# Shaping a minibinder against a UspA domain

The binder covers a largely hydrophobic strand of a UspA domain-containing protein, together with neighbouring helices and loops that carry polar and charged side chains. A strand like this offers backbone groups for hydrogen bonding as well as side chains for packing.

Target sequence: MTILFAFDGSEDARTAIEHAARSLKQEPAVVLSVWEPLLTQMTWAPLATPVPATDPAAEKFEEESEAEQLSRQGADLLRRSGWAEVTARAERNNGPIWATIVDVAEELDASLIVIGSRGLAGARSVLVGSVSDRVLHHAHRPTLVVPPPKKD

Starting binder, 65 residues: PPTEGYPLYIIIEKISDDMYGFFIYNSKTNEFMLALYVKTKIKREAIRTTLKLFNDGIYVIKPNQ

Modelled complex:
């Protein structure tokens, strides 16, 4: 079984890892951070700024490197909670973020998707951000939604 | 009695035709801690999935009433 943790570095996502790690039976885990090229890649000025002019195959996008760092931070949080088999993964987004999360979950045959959410304001009703709501509706697997920590 | 000394409870609800929700409360603070959504039409399968995913812990499934 593989558990997929969506991690964007937010307080919600950090809380999701910490709570899930205490509550879930330990399984191989993948911490996923999603990235996409900045608008500058899509609005590339002619002749003015191909300064890296670097082959994408030769160098990573800065956003990819940032996502790799974020996924490692999430993996470290999980390992600190006692999880032994944790993989950090950065994935390029080519569409809506929720679709990338679902596609990776399908690739891994994940038994569970763990994502952060808006707070569950004292009720059983789901106060879900657009990403987690769409993951719930499109994934063929259980989804754990974790609210942000209660503020003082 | 719903408060048996355990700090956490799980409430099980049918969310829709093909989805069950498992809501974990802290009994001392009455705050939701986690919401698990399982896509199935069959309650027994939803419970079985939940039991496979969570530690056997010190939590109690609270009757939904």
């Amino acid at each position: 079984m593989t558990i997929l943790f969506a991690f964007d570095g937010s307080e919600d996502a950090r809380t999701a890892i910490e709570h899930a790690a205490r509550s879930l039976k330990q399984e191989p885990a993948v911490v996923l951070s999603v990235w996409e090229p900045l608008l500058t890649q899509m609005t590339w000025a002619p002749l003015a700024t191909p300064v890296p002019a670097t082959d994408p195959a030769a160098e990573k996008f800065e956003e990819e490197s940032e996502a790799e760092q974020l996924s490692r931070q999430g993996a470290d949080l999980l390992r600190r909670s006692g999880w032994a088999e944790v993989t950090a993964r950065a994935e390029r987004n080519n569409g809506p973020i929720w679709a990338t999360i679902v596609d990776v979950a399908e690739e891994l045959d994940a038994s569970l998707i763990v994502i952060g959410s808006r707070g569950l304001a004292g009720a059983r009703s789901v106060l879900v951000g657009s990403v987690s709501d769409r993951v719930l509706h499109h994934a063929h697997r259980p989804t754990l939604v974790v609210p942000p920590p209660k503020k003082d | 009695p719903p408060t048996e000394g355990y700090p956490l409870y799980i409430i099980i609800e049918k969310i829709s035709d093909d989805m069950y929700g498992f809501f974990i409360y802290n009994s001392k603070t009455n705050e939701f801690m986690l919401a698990l959504y399982v896509k199935t039409k069959i309650k027994r399968e939803a419970i079985r999935t939940t039991l496979k995913l969570f530690n056997d812990g010190i939590y109690v499934i609270k009757p939904n009433q």

All structures and binding effects here are inferred by computation, and none has been measured. Each trial edits the parent, the best design so far, and is compared with it. Residues belong to the binder unless identified as the target's.

## 1. Tyr37 and Asn55

We put tryptophan in place of Tyr37 and aspartate in place of Asn55. Tyr37, on the third strand, rests against target Leu136 and Val145 and pairs with the backbone of target Thr143. Loop residue Asn55 hydrogen-bonds to the target backbone from Arg22 to Leu24.

For this pair, predicted binding is lower. No reliable bound arrangement emerges. Either the larger ring or a negative charge near backbone carbonyls could be responsible.

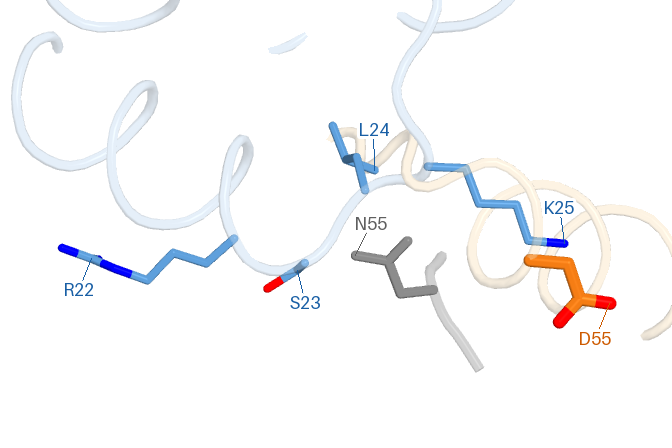
Aspartate (orange) in place of Asn55 (gray), overlaid on the parent's pose, with target Arg22 to Lys25 in blue. Here and below, any dashes link polar atoms that lie close in one sampled model; the text follows the consensus of the predictions, so the two can differ.

## 2. Ile11

Tryptophan goes in place of Ile11, a first-strand residue that grazes target Arg124.

The prediction: a worse binder. Its placement becomes uncertain, perhaps because the bulky ring crowds its neighbours.

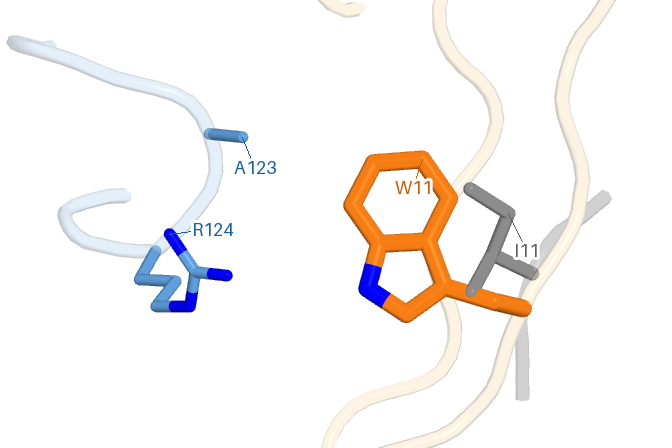
Tryptophan in place of Ile11, with target Ala123 and Arg124.

## 3. Phe32 and Phe54

We put alanine in place of Phe32 and asparagine in place of Phe54. Phe32 reaches from a loop to target Leu120 and Ala123, while helical Phe54 covers target Ser23 and Leu24.

This variant shows reduced predicted binding. It has no well-defined docking position. Removing two rings probably costs hydrophobic packing, though their shares cannot be separated.

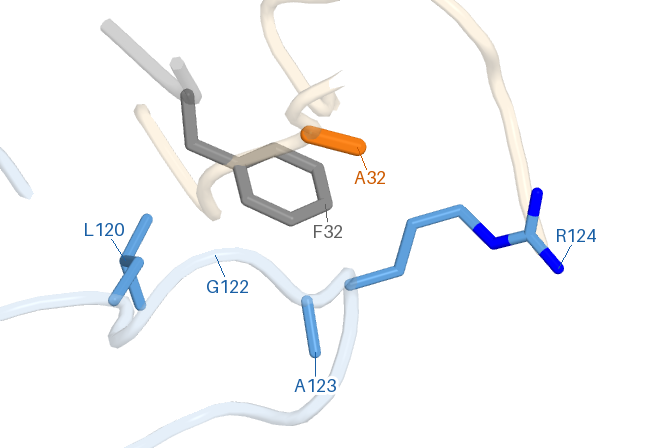
Alanine in place of Phe32, overlaid on the parent's pose, with target Leu120 and Ala123.

## 4. Ala35 and Leu36

The third strand takes leucine in place of Ala35 and phenylalanine in place of Leu36. Ala35 shares a backbone hydrogen bond with target Val145, and Leu36 meets target Leu144.

For these edits, computed binding is lower. The complex is poorly defined, possibly because one or both larger side chains hinder strand pairing.

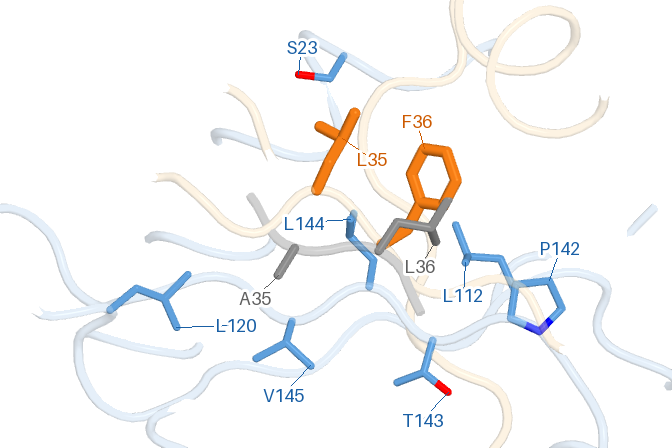
Leucine in place of Ala35 and phenylalanine in place of Leu36, overlaid on the parent's pose, with target Pro142 to Val145.

## 5. Lys39 and Leu53

We try tyrosine in place of Lys39 and aspartate in place of Leu53. Strand residue Lys39 hydrogen-bonds to the backbone of target His137. Helical Leu53 sits against target Leu112 and Pro142, its backbone bonded to target Lys25.

The expected result: a worse binder. No dependable pose appears. Burying a carboxylate against hydrophobic residues is plausibly costly, but the tyrosine may also contribute.

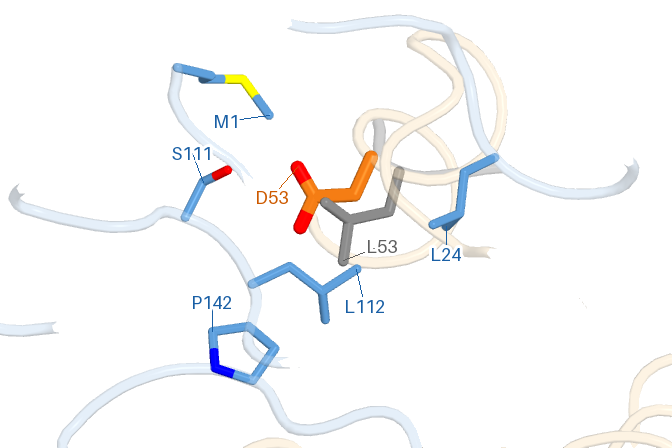
Aspartate in place of Leu53, overlaid on the parent's pose, with target Leu112 and Pro142.

## 6. Leu36

Tyrosine goes in place of Leu36, which touches target Leu144.

The tyrosine variant shows reduced modelled binding. It cannot be placed with confidence, suggesting that a rigid ring with a polar tip fits this hydrophobic spot poorly.

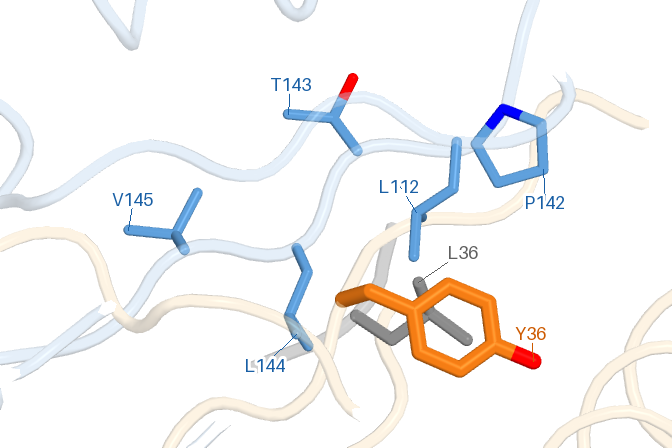
Tyrosine in place of Leu36, overlaid on the parent's pose, with target Leu112 and Leu144.

## 7. Glu31

We put tryptophan in place of Glu31, a loop residue forming a salt bridge with target Lys150.

For this edit, predicted binding is lower. The new contacts are uncertain. Tryptophan cannot form the salt bridge, but its hydrophobic bulk could equally be the problem.

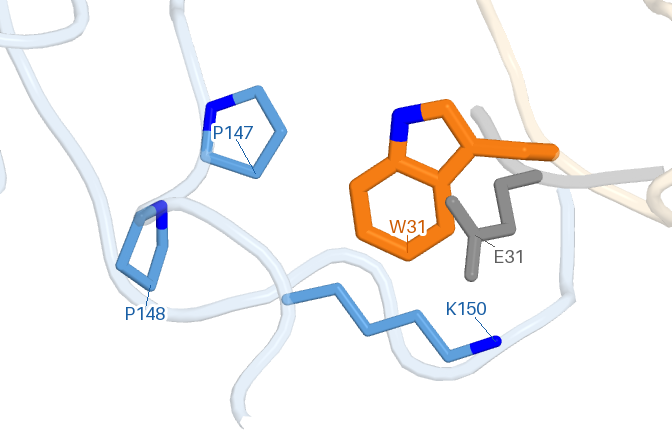
Tryptophan in place of Glu31, overlaid on the parent's pose, with target Pro147, Pro148 and Lys150.

## 8. Leu34

Methionine goes in place of Leu34, which lies on the third strand against target Leu144 and Val146.

The prediction: a far better binder, which becomes the parent. Met34 keeps both contacts and reaches target His19, while Asn55 settles against target Ser23. The longer, unbranched side chain probably adapts more easily to the space between the target's strand and helix.

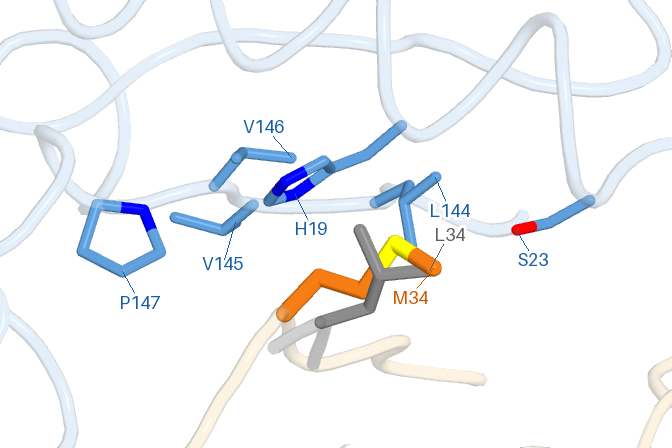
Methionine in place of Leu34, with target His19, Leu144 and Val146.

## 9. Leu36

We put tryptophan in place of Leu36, next to target Leu144.

This variant shows greatly reduced predicted binding. No convincing complex forms. Phenylalanine, tyrosine and tryptophan here all accompany losses, the latter two as single edits, which suggests too little room for a ring.

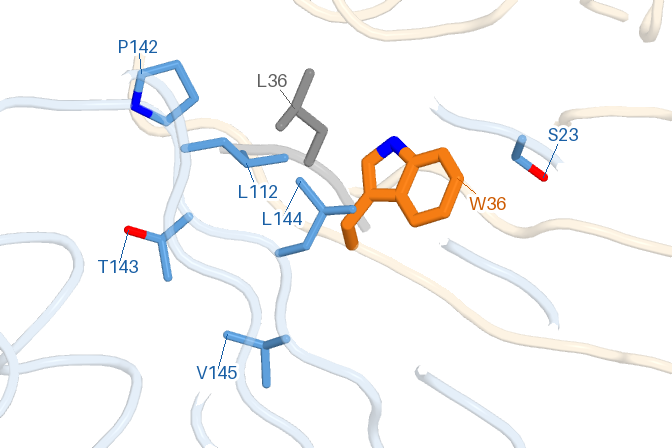
Tryptophan in place of Leu36, with target Leu112, Pro142 and Leu144.

## 10. Lys62

Aspartate goes in place of Lys62, a loop residue without lasting target contact.

For this charge reversal, computed binding is higher, and Asp62 joins Met34 in the parent. It also makes no consistent contact. Elsewhere, Leu36 gains target Pro142 and Tyr37 gains target Val126, while Asn55, Asp56 and Ile58 lose interactions with target Ser23 to Lys25. These mixed shifts do not explain the improvement.

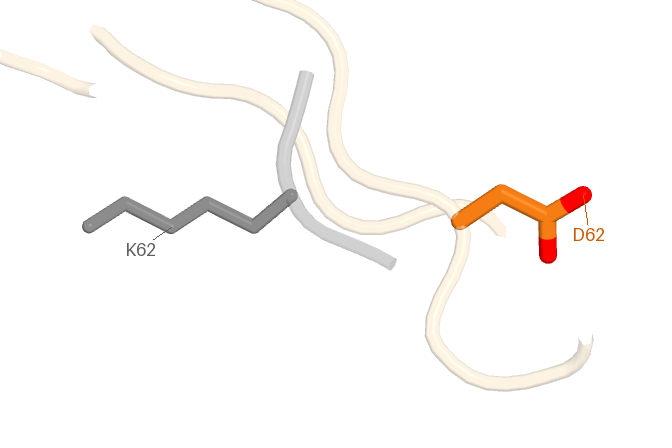
Aspartate in place of Lys62, with the earlier binder overlaid on the new pose and no target residue close enough to draw.

## 11. Met19 and Glu31

We put serine in place of Met19 and tryptophan in place of Glu31. Met19, on the second strand, contacts target Leu136 and His137, and Glu31 lies against target Lys150.

The modelled result: a far worse binder. Trp31 still meets target Lys150, but Ser19 loses its hold, and Phe23 leaves target Arg124. Lost methionine packing is a plausible cause, although Trp31 is also unfavourable alone in trial 7.

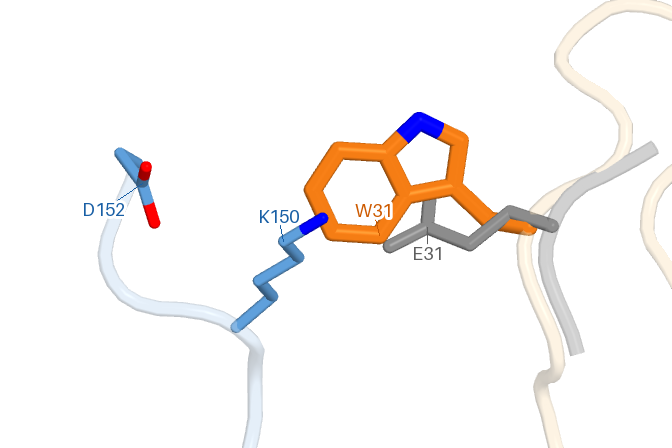
Tryptophan in place of Glu31, with target Lys150 and Asp152.

## 12. Lys52 and Asn55

We try arginine in place of Lys52 and glycine in place of Asn55. Helical Lys52 brushes target Lys25, and Asn55 hydrogen-bonds to target Arg22 and Ser23.

This variant shows roughly unchanged predicted binding, so the parent stays. Arg52 skims target Met1, Lys25, Glu27 and Ser111, Gly55 gives up the hydrogen bonds, and Leu36 loses target Pro142. Either those interactions matter little or the edits offset each other.

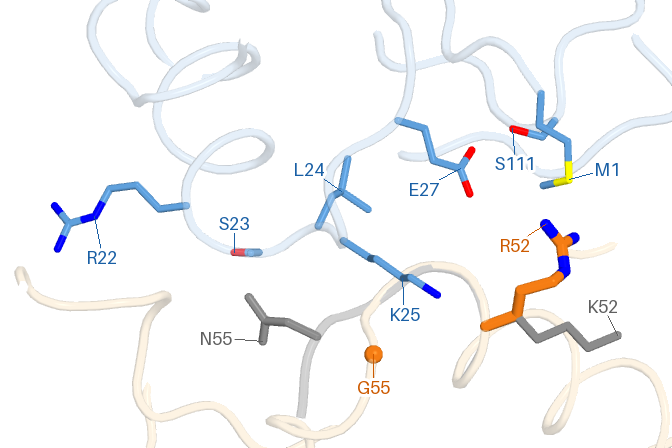
Arginine in place of Lys52 and glycine in place of Asn55, with target Ser23, Lys25 and Glu27.

## 13. Glu31 and Asn55

Arginine in place of Glu31 accompanies glycine in place of Asn55. The old residues lean on target Lys150 and Ser23, respectively.

For this pair, expected binding is about steady, and neither edit is kept. Arg31 only grazes target Lys150, as Gly55 does target Lys25. This parent apparently needs no negative charge at position 31.

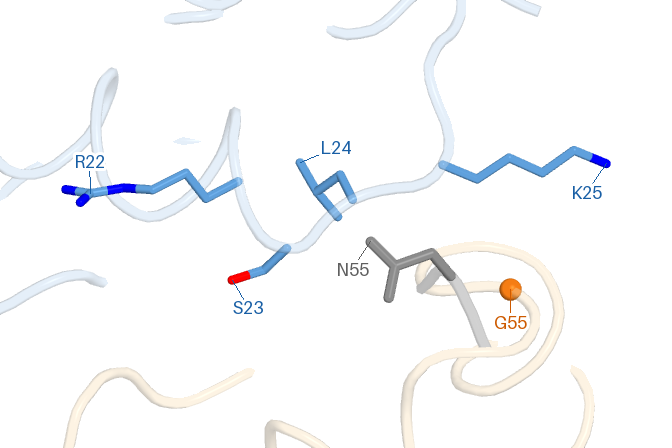
Glycine in place of Asn55, with target Arg22 to Lys25.

## 14. Asn55

Glycine alone goes in place of Asn55, which bonds to the backbone of target Arg22 and Ser23.

The prediction: essentially no change in binding, so the parent stands. Gly55 has only a glancing contact with target Lys25. The asparagine's hydrogen bonds seem dispensable, perhaps because water can replace them.

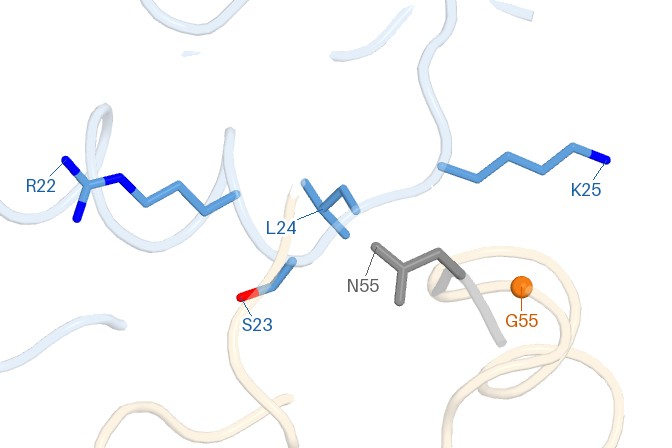
Glycine in place of Asn55, beside target Arg22, Ser23, Leu24 and Lys25.

## 15. Tyr37

We put leucine in place of Tyr37, which now covers target Val126, Leu136 and Val145.

The leucine variant shows reduced computed binding. Leu37 keeps target Leu136 and the backbone bond to target Thr143, but trades target Val126 and Val145 for Leu127. Phe23 and Phe32 shift their contacts, and Lys39 loses target His140. Tyrosine's shape probably spans this patch better.

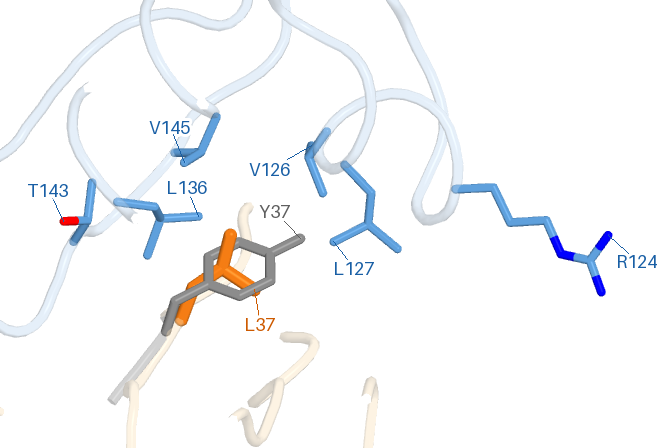
Leucine in place of Tyr37, with target Val126, Leu127, Leu136 and Val145.

## 16. Ile10 and Lys52

We put alanine in place of Ile10 and arginine in place of Lys52. First-strand Ile10 has no persistent target contact, and Lys52 lightly touches target Lys25.

For this pair, predicted binding is higher, and both edits enter the parent. Their own contacts are unchanged. Asn55 gains target Lys25 but loses its bond to target Arg22, while Phe23 and Leu36 lose some packing. The contacts offer no clear explanation, and neither edit can take sole credit.

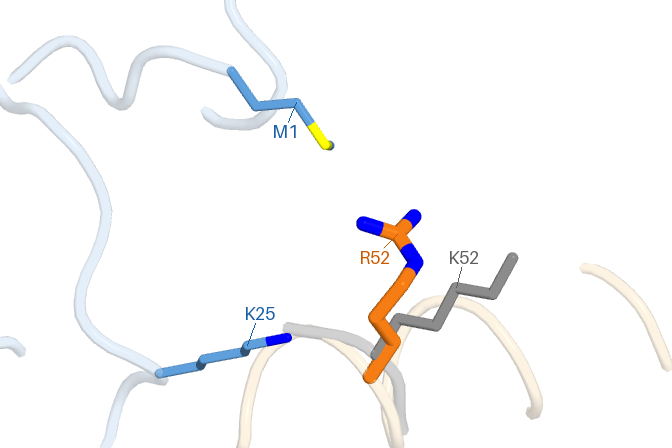
Arginine in place of Lys52, with target Met1 and Lys25.

## 17. Glu31

Arginine goes in place of Glu31, which has no regular target contact in this parent.

The computed result: little or no change in binding, and the edit is not kept. Arg31 just reaches target Lys150, again suggesting that charge here matters little.

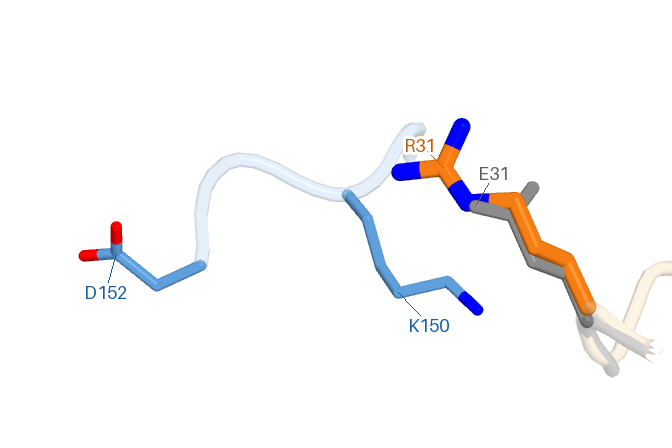
Arginine in place of Glu31, with target Lys150 and Asp152.

## 18. Ala35

We put proline in place of Ala35, whose backbone pairs with target Val145.

The proline variant shows sharply reduced predicted binding. Pro35 retains a backbone bond to target Val145 and presses against it. Thr49 gains target Pro142, but Phe32 loses target Pro147 and Met33 loses target His19. Proline lacks an amide hydrogen and constrains the backbone, so it probably distorts the strand.

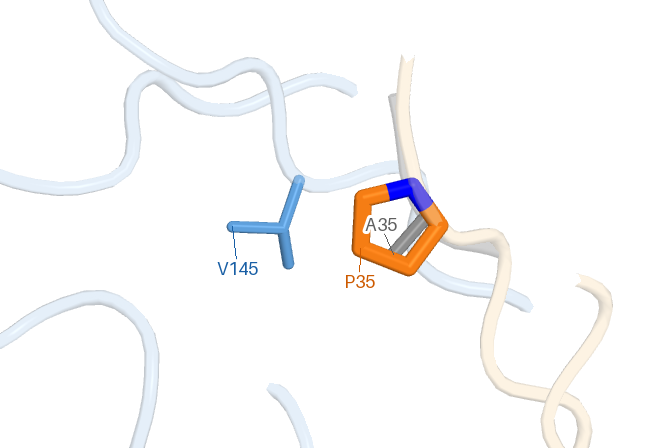
Proline in place of Ala35, with target Val145.

## 19. Leu53

Lysine goes in place of Leu53, which rests on target Leu112 and Pro142.

For this edit, modelled binding is about steady, and the parent stays. Lys53 loses target Pro142 but keeps target Leu112 and the backbone bond to target Lys25. It adds a salt bridge to target Glu27 and a hydrogen bond to target Ser111. Unlike aspartate, lysine may be long enough to pack while carrying its charge out to polar partners.

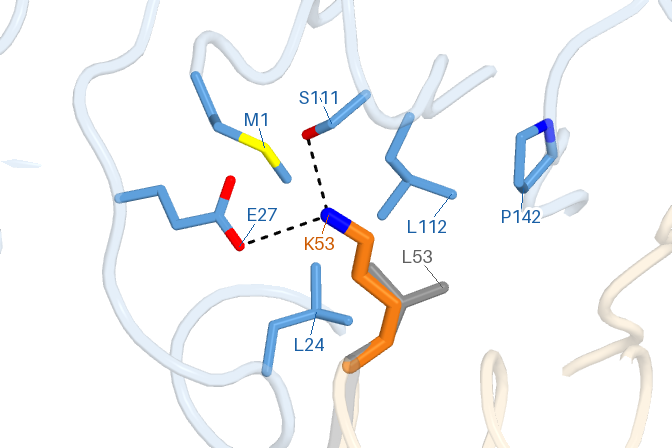
Lysine in place of Leu53, with target Glu27, Ser111 and Leu112.

## What this target wants

The best design has methionine in place of Leu34, aspartate in place of Lys62, alanine in place of Ile10 and arginine in place of Lys52. It is predicted to bind far better than the starting design, with a confidently modelled interface.

Final sequence: PPTEGYPLYAIIEKISDDMYGFFIYNSKTNEFMMALYVKTKIKREAIRTTLRLFNDGIYVIDPNQ

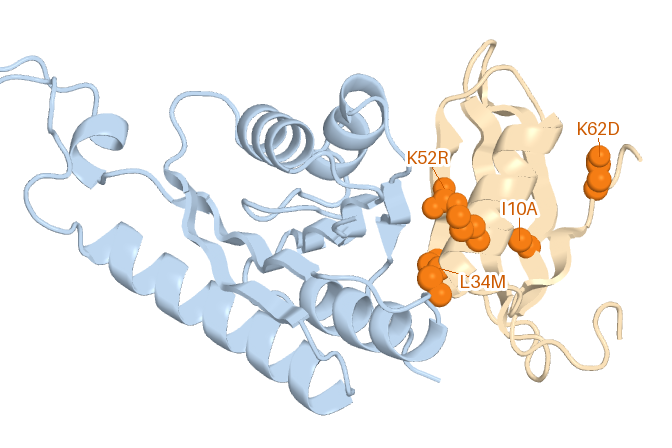
The final complex, with the target pale blue, the binder pale orange and the edited side chains as orange spheres.

The predictions favour a regular binder strand paired with target Thr143 to Val145. Along it, they prefer flexible methionine at 34 against target Leu144 and Val146, alanine at 35, aliphatic leucine at 36, and tyrosine at 37 over target Leu136 and Val145.

Around that strand, Met19, Phe32, Met33, Leu53 and Phe54 supply hydrophobic packing, and Lys39 bonds to the target backbone. Of these, only position 53 is tested alone, and it also accepts lysine. Position 55 tolerates glycine and position 31 either charge. Asp62 and the Ala10–Arg52 pair are favoured for reasons the contacts leave open.

The predictions argue against proline at 35, aromatic rings at 36, leucine at 37 and tryptophan at 11 or 31. Less certainly, because the evidence comes from paired edits, they discourage shrinking the flanking hydrophobic residues or placing aspartate at 53.